Antibody Fv variants against a phage protein

Target, a phage protein: MIKQDLYKQIAFAAIGSGIKMFVKLYCNDTTLEVIGVEEAHIDGTTRLRYTGYADGVGFNFFADEIDVVMV

Starting Fv (H: heavy chain, L: light chain, each numbered sequentially): VH: QVQLVQSGAEVKKPGASVKVSCKGSGYDFTKSSIHWVRQAPGQRLEWIGEILVKYGSKKYNQKFKGRVTLTVDISASTAYMELSSLRSEDTAVYYCARESSHYSKIIWGQGTLVTVSS VL: DVVMTQSPLSLPVTPGEPASISCRSSQSLENKYGNNQLNWYLQKPGQSPQLLIYGVSRRASGVPDRFSGSGSGTDFTLKISRVEAEDVGVYYCMQNDAYPFTFGQGTKVEIK

Here is the predicted structure of the unmutated complex.
């Protein structure tokens, strides 16, 4: 199973059911609540861009930056 | 203490390649991304790309497509930027930078001057 | 590419007085969740850039509270409430919302 497809499925299921999805990024020691996902066009491809939130600040990231998923 | 130490200044002829190194210390190198940014004399900063160290995932500024290669050597805690087919307009100071903790702290290397002249 | 435009490009100041720097982006940096990806850097003479503000208004570690950021969408401002001699250098805004990440032209702050 491709990581990107797994994280996409988890995010859509969580948002659709009202269950919170949390992540930790490889480059970040803080737990972020995933509050949104949108398509983004980078390097000639379309990828999903996640918006995570902690301590009043939003962060954008992609699936390859995610270390741990918690639901 | 977290530190990024870059290789020394380089003088190159047009058409050559340059490989700049960036050695990290004081943190777990695999839990970082390394950005590369350059600054030509009197010009604004220009983002070149980034590499996620653990898996080697890369994003490039399309301006440098086909000429820049970002790599890492995890055992040496070192990131590399190679720029090929050098032109005089590639003369710049090249910086590496490490991203951590919600961008609340970003550590920059000291810079590497690359001069391209015939 | 997203074009970042700063004003003024040169800002002579008297120590102890306030300073204000404007940054405008060629497209909104606000996503549909209200998140704005705009940062401020200072490059002191002969040094590497250093992060001052991230996420529009958040001070980076060790940055004094005389520095504050504000704005949304396409218009952003950095303020220094009382300029000190150590604040001289070139200030850059930078967006990390769209690839490639891009910087403003810089605003040179110097003591007059």
């Amino acid at each position: 199973m491709i990581k990107q497809d797994l994280y996409k499925q988890i995010a859509f299921a969580a948002i659709g059911s009202g269950i919170k999805m949390f992540v930790k990024l490889y480059c970040n020691d803080t737990t972020l609540e995933v509050i949104g996902v949108e398509e983004a066009h980078i390097d000639g491809t379309t990828r999903l861009r996640y918006t995570g939130y902690a301590d009043g600040v939003g962060f954008n990231f992609f699936a390859d930056e995610i270390d741990v998923v918690m639901v | 203490q977290v530190q990024l130490v870059q290789s020394g200044a380089e003088v190159k002829k047009p058409g050559a390649s340059v490989k700049v190194s960036c050695k990290g210390s004081g943190y777990d190198f695999t839990k970082s991304s390394i950005h590369w940014v350059r600054q030509a004399p009197g010009q604004r900063l220009e983002w070149i790309g980034e590499i996620l160290v653990k898996y080697g995932s890369k994003k490039y500024n399309q301006k440098f497509k086909g000429r820049v290669t970002l790599t890492v050597d995890i055992s040496a805690s070192t990131a590399y930027m190679e720029l090929s087919s050098l032109r005089s307009e590639d003369t710049a100071v090249y910086y590496c930078a490490r991203e951590s903790s919600h961008y609340s702290k970003i550590i920059w290397g000291q810079g590497t001057l690359v001069t391209v002249s015939s | 590419d997203v074009v970042m435009t700063q004003s003024p490009l040169s800002l002579p100041v008297t120590p102890g007085e306030p300073a204000s720097i404007s940054c405008r982006s060629s497209q909104s940096l606000e996503n549909k969740y209200g998140n704005n990806q705009l940062n401020w850097y200072l490059q002191k003479p002969g040094q590497s850039p250093q992060l001052l503000i991230y996420g529009v208004s958040r001070r980076a570690s060790g940055v004094p509270d005389r520095f504050s950021g504000s704005g949304s969408g396409t218009d952003f401002t950095l303020k220094i409430s009382r300029v000190e001699a150590e604040d001289v250098g070139v200030y850059y805004c930078m967006q990390n919302d769209a690839y490639p990440f891009t910087f403003g032209q810089g605003t040179k702050v110097e003591i007059k």

All structures were generated by computer, and the effects on binding were predicted from them rather than measured.

1. The binder bearing H:S101W was predicted to engage the target far less tightly than the parent sequence, here the starting Fv. H:Ser101, in CDR-H3, had formed a backbone-to-backbone hydrogen bond with target Cys27. The variant could not be placed reliably, so its contacts were unknown, but a large indole may not fit where two main chains approach so closely.

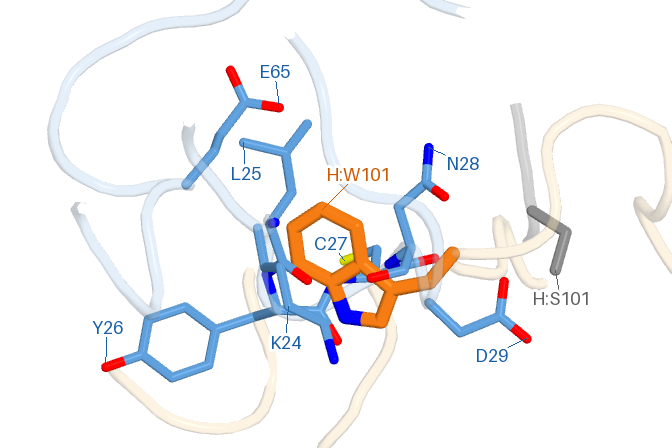
H:S101W overlaid on the parent pose, with the old side chain gray, the new one orange and target residues, including Tyr26, Cys27 and Asn28, blue. Throughout, dashed lines are the polar contacts of just the one model drawn; the description keeps to bonds found in a majority of the models.

2. Introduced into the parent sequence, H:H102P produced no net change in computed binding. H:His102, in CDR-H3, had hydrogen-bonded to target Asn28 and rested against Asn28, Thr30 and Phe59. Proline made no lasting contact, and the H:Ser101 backbone bond disappeared. Gains in CDR-H2 may have compensated: H:Leu52 met target Tyr26, while H:Ser57 touched target Asp64 and H:Lys59 formed a salt bridge to it. Histidine was retained.

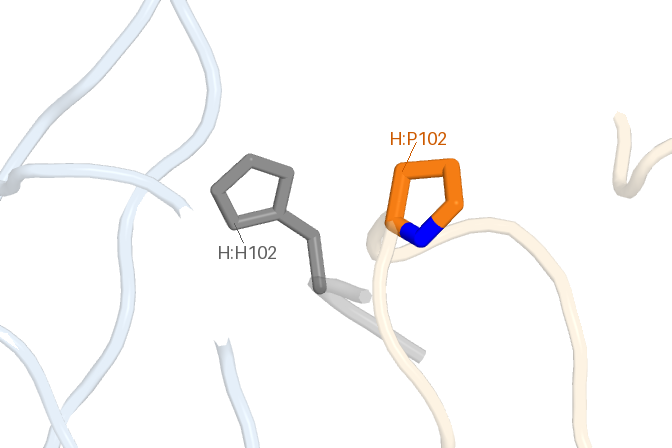
H:H102P, with the parent overlaid on the variant's pose and no target residue near enough to draw.

3. For L:Y33S, the predicted binding verdict was neutral. L:Tyr33, in CDR-L1, had covered target Gly36 and Thr51 and hydrogen-bonded to the Val37 backbone; the shorter serine lay against Ile35 and Thr51 without that bond. H:Lys54 gained a hydrogen bond to target Tyr26 and H:Tyr55 reached target Asp64, while the bonds from H:Ser101 to target Cys27 and L:Arg58 to target Gly56 were lost. These shifts apparently balanced, and tyrosine stayed.

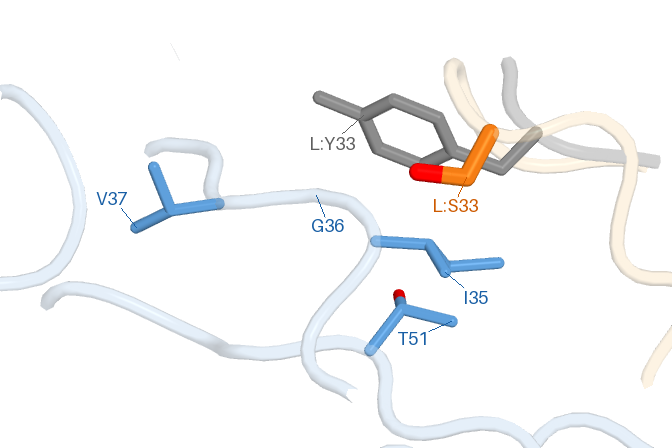
L:Y33S beside target Ile35, Gly36, Val37 and Thr51.

4. The modelled affinity of the L:N31D variant came out about even with the parent sequence. L:Asn31, in CDR-L1, had hydrogen-bonded to target Thr51 and Asn60, whereas aspartate, lacking the amide donor, only grazed them. Also lost were the hydrogen bonds from L:Tyr33 to target Val37 and L:Asn35 to target Asn60, and the salt bridge from L:Asp97 to target Arg49. The contacts did not explain why this cost so little. The mutation was not kept.

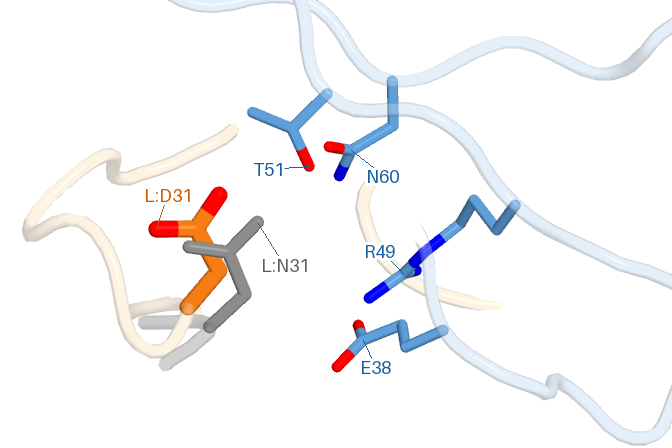
L:N31D with target Glu38, Arg49, Thr51 and Asn60.

5. Adding H:K31N to the binder was predicted to make binding much weaker. H:Lys31, in CDR-H1, had only brushed target Tyr26 and Cys27, and the variant gave no dependable model of the complex. Such light contact did not account for the loss, although removing a positive charge might matter against an acidic target. Lysine remained.

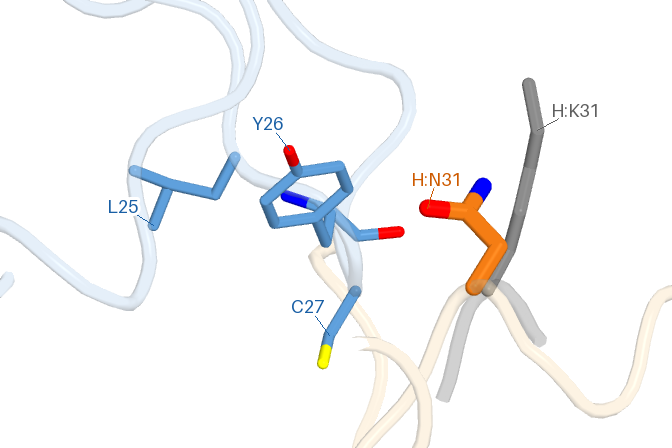
H:K31N overlaid on the parent pose near target Leu25, Tyr26 and Cys27.

6. The binder bearing H:H102G engaged the target about as tightly as the parent sequence in the predictions. Glycine gave up the histidine's packing and its hydrogen bond to target Asn28, leaving only faint contact with Asn28 and Phe59. This suggested that the imidazole contributed little overall. The parent sequence was unchanged.

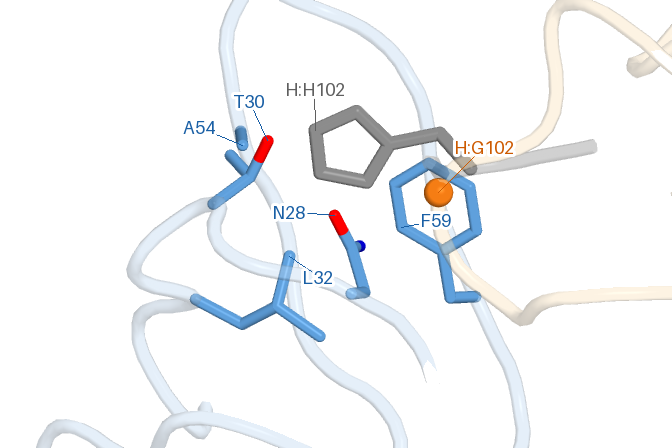
H:H102G among target residues including Asn28, Thr30 and Phe59.

7. Placed in the parent sequence, H:H102F produced no appreciable change in predicted binding and was set aside. The phenyl ring could not reproduce the histidine's hydrogen bond and merely skimmed target Asn28 and Thr30. With proline, glycine and phenylalanine all tolerated, this CDR-H3 position appeared to demand no particular shape.

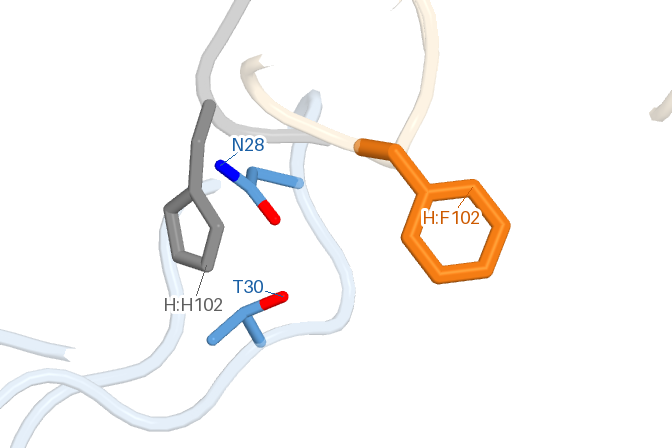
H:H102F near target Asn28 and Thr30, with the parent overlaid on the variant's pose.

8. The computed binding verdict on H:K59Y was neutral. H:Lys59, in CDR-H2, had lain against target Ile42 and Phe62, with its positive charge near that of Arg47. Tyrosine preserved that packing, added contact with Arg47 and hydrogen-bonded to Arg47 and Asp64. The local chemistry looked more suitable, but the H:Ser101 backbone bond was lost, perhaps offsetting it. The mutation was not carried forward.

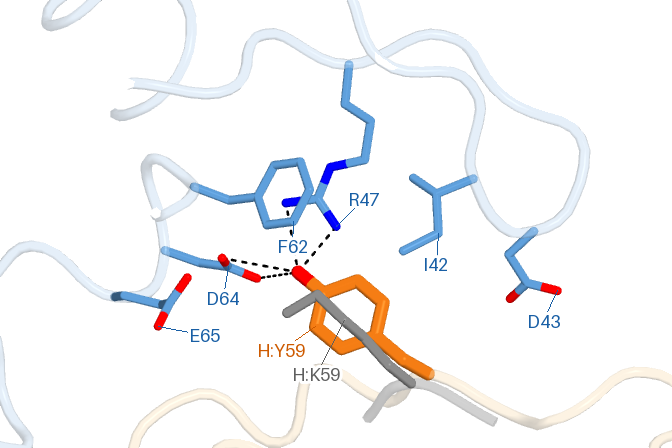
H:K59Y with target residues including Ile42, Arg47, Phe62 and Asp64.

9. Set against the parent sequence, the predicted affinity of the L:R58K variant came out roughly level. L:Arg58, in CDR-L2, had hydrogen-bonded to the backbones of target Asp55 and Gly56 and leaned on Val57. Lysine kept all but the Gly56 bond, suggesting that either long, basic side chain could serve this loop. Arginine stayed.

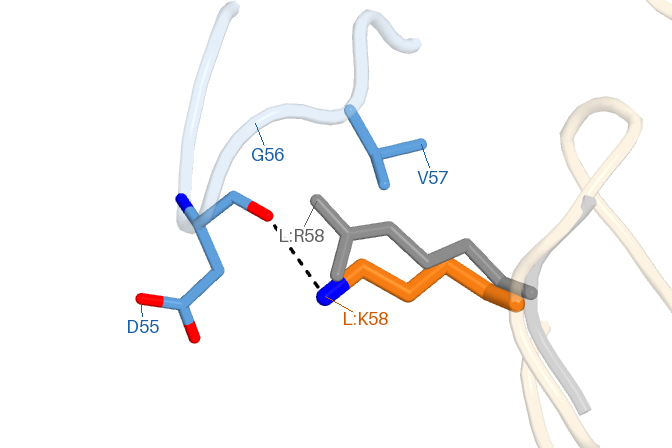
L:R58K beside target Asp55, Gly56 and Val57.

10. Adding L:D97H made modelled binding weaker, and the mutation was dropped. L:Asp97, in CDR-L3, had held target Arg49 through a backbone hydrogen bond and a salt bridge. No trustworthy placement emerged for the variant. One possibility was that a rigid, polar imidazole sat poorly beside the arginine and disturbed the backbone contact.

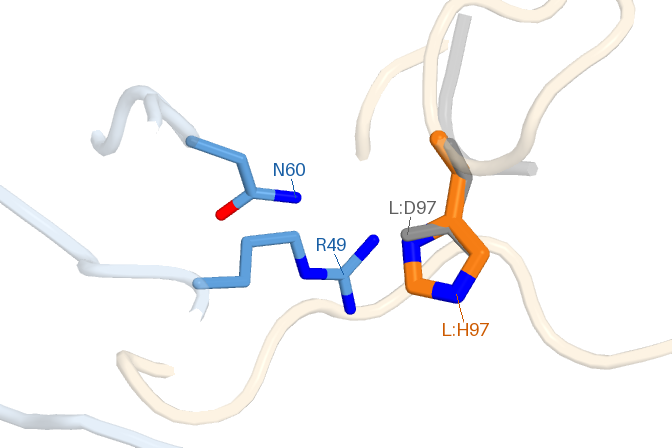
L:D97H overlaid on the parent pose near target Arg49 and Asn60.

11. The binder bearing L:Q37F was predicted to engage the target more tightly than the parent sequence. L:Gln37, in CDR-L1, had hydrogen-bonded to the backbone of target Gly58; phenylalanine instead lay across Gly58, Phe59 and Asn60. H:Tyr55 gained contact with target Asp64, while hydrogen bonds from H:Ser101, L:Asn31 and L:Tyr33 to target Cys27, Thr51 and Val37, respectively, were lost. Covering the strand with a flat, nonpolar ring probably outweighed those losses. This variant became the parent sequence.

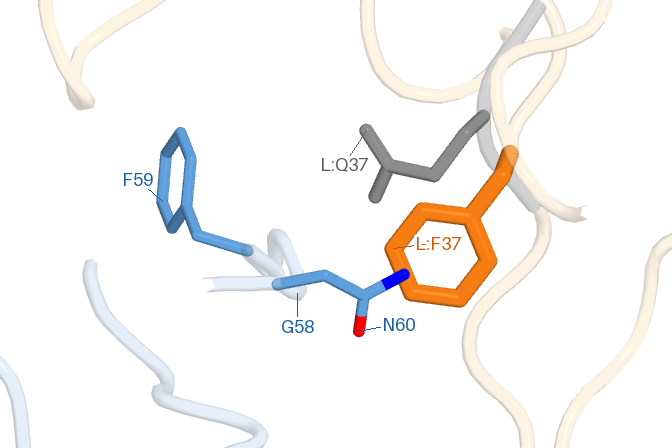
L:Q37F with target Gly58, Phe59 and Asn60.

12. Introduced into the new parent sequence, L:Y33R produced a large loss in predicted binding and was discarded. L:Tyr33 had rested on target Ile35 and Gly36, and the variant's position on the target was uncertain. Since serine had been tolerated in the earlier background, a long, charged side chain on this nonpolar patch seemed a likelier cause than removal of the ring.

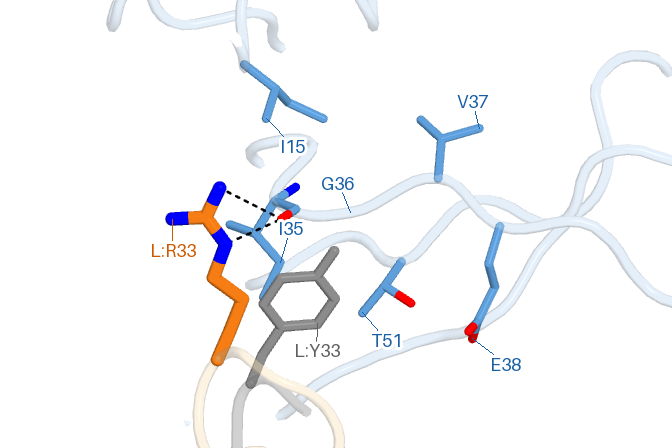
L:Y33R among target residues including Ile35, Gly36, Val37 and Glu38.

13. The computed affinity of the H:Y55N variant came out about even with the parent sequence. H:Tyr55, in CDR-H2, had pressed against target Asp64, whereas asparagine hydrogen-bonded to that residue's backbone. H:Lys59 gained a salt bridge to target Glu65, and H:Leu52 lost contact with target Asp64. Exchanging packing for polar bonds at this acidic helix seemed an even trade, and tyrosine was retained.

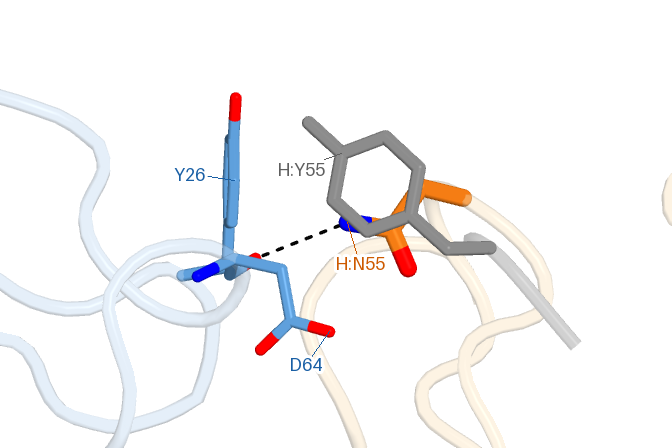
H:Y55N near target Tyr26 and Asp64.

14. Adding L:D97L to the binder was predicted to make binding tighter. Leucine surrendered the salt bridge to target Arg49 but kept the backbone hydrogen bond. H-bonds from L:Asn31 to target Thr51 and L:Tyr33 to target Val37 returned, and L:Tyr99 now lay against target Arg49. The negative charge was evidently dispensable; leucine, unlike histidine, may have let the neighboring light-chain residues settle more closely. It joined L:Q37F in the parent sequence.

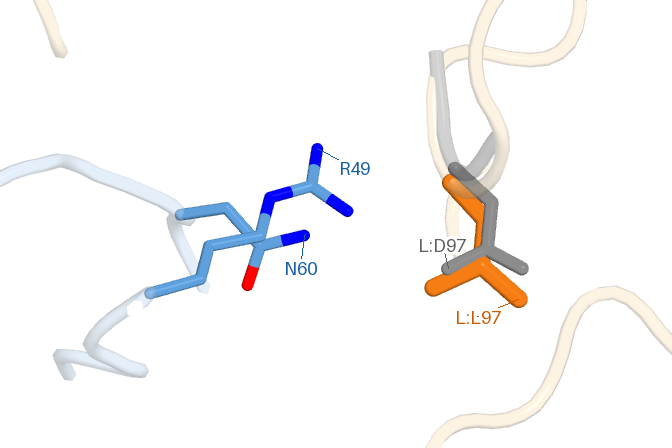
L:D97L beside target Arg49 and Asn60.

15. For H:S33K, the predicted binding verdict was favorable. H:Ser33, in CDR-H1, had scarcely reached target Cys27, whereas lysine formed a salt bridge with target Glu65. Its length and positive charge probably allowed a nearly idle position to engage the acidic helix. The mutation was kept.

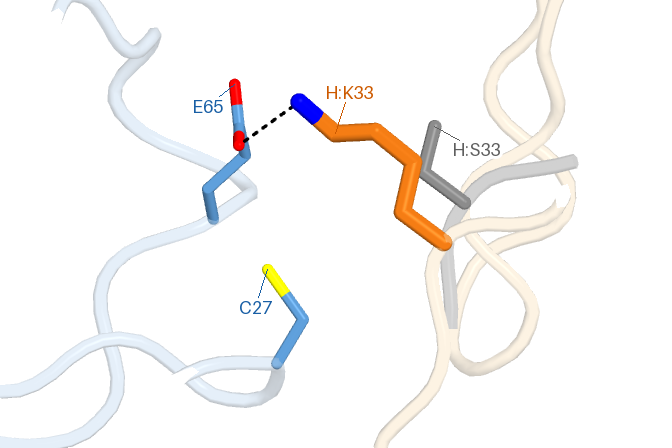
H:S33K with target Cys27 and Glu65.

The best design, H:S33K/L:Q37F/L:D97L, was predicted to bind far better than the starting Fv, with moderate confidence in its modelled interface.

Final Fv: VH: QVQLVQSGAEVKKPGASVKVSCKGSGYDFTKSKIHWVRQAPGQRLEWIGEILVKYGSKKYNQKFKGRVTLTVDISASTAYMELSSLRSEDTAVYYCARESSHYSKIIWGQGTLVTVSS VL: DVVMTQSPLSLPVTPGEPASISCRSSQSLENKYGNNFLNWYLQKPGQSPQLLIYGVSRRASGVPDRFSGSGSGTDFTLKISRVEAEDVGVYYCMQNLAYPFTFGQGTKVEIK

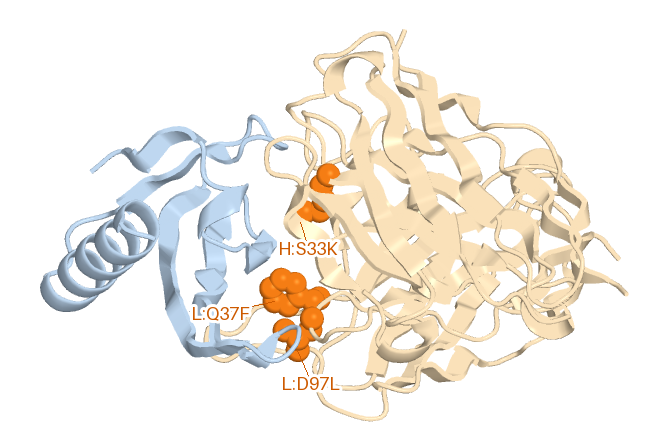
The whole final complex, with the target pale blue, the binder pale orange and the H:S33K/L:Q37F/L:D97L side chains as orange spheres.

In the light chain, the predictions favored an aromatic ring at L:37 over target Gly58 to Asn60, and leucine at L:97, its backbone bonded to target Arg49. Around these, L:Tyr99 covered target Ile42, Arg49 and Phe62, while L:Asn31, L:Tyr33 and L:Asn35 supplied hydrogen bonds along the strands. L:Lys32 paired with target Glu38, and either arginine or lysine at L:58 suited the target's Asp55 loop.

In the heavy chain, they favored a long, positive side chain at H:33 facing target Glu65. CDR-H2 contacted target Tyr26, Asp64 and Glu65, and H:Tyr103 rested on target Phe59, although several supporting residues in both chains were never varied. H:102 accepted very different side chains, and the polar bonds introduced at H:55 and H:59 brought no predicted gain. The predictions argued against tryptophan at H:101, asparagine in place of H:Lys31, arginine at L:33 and, less strongly, histidine at L:97.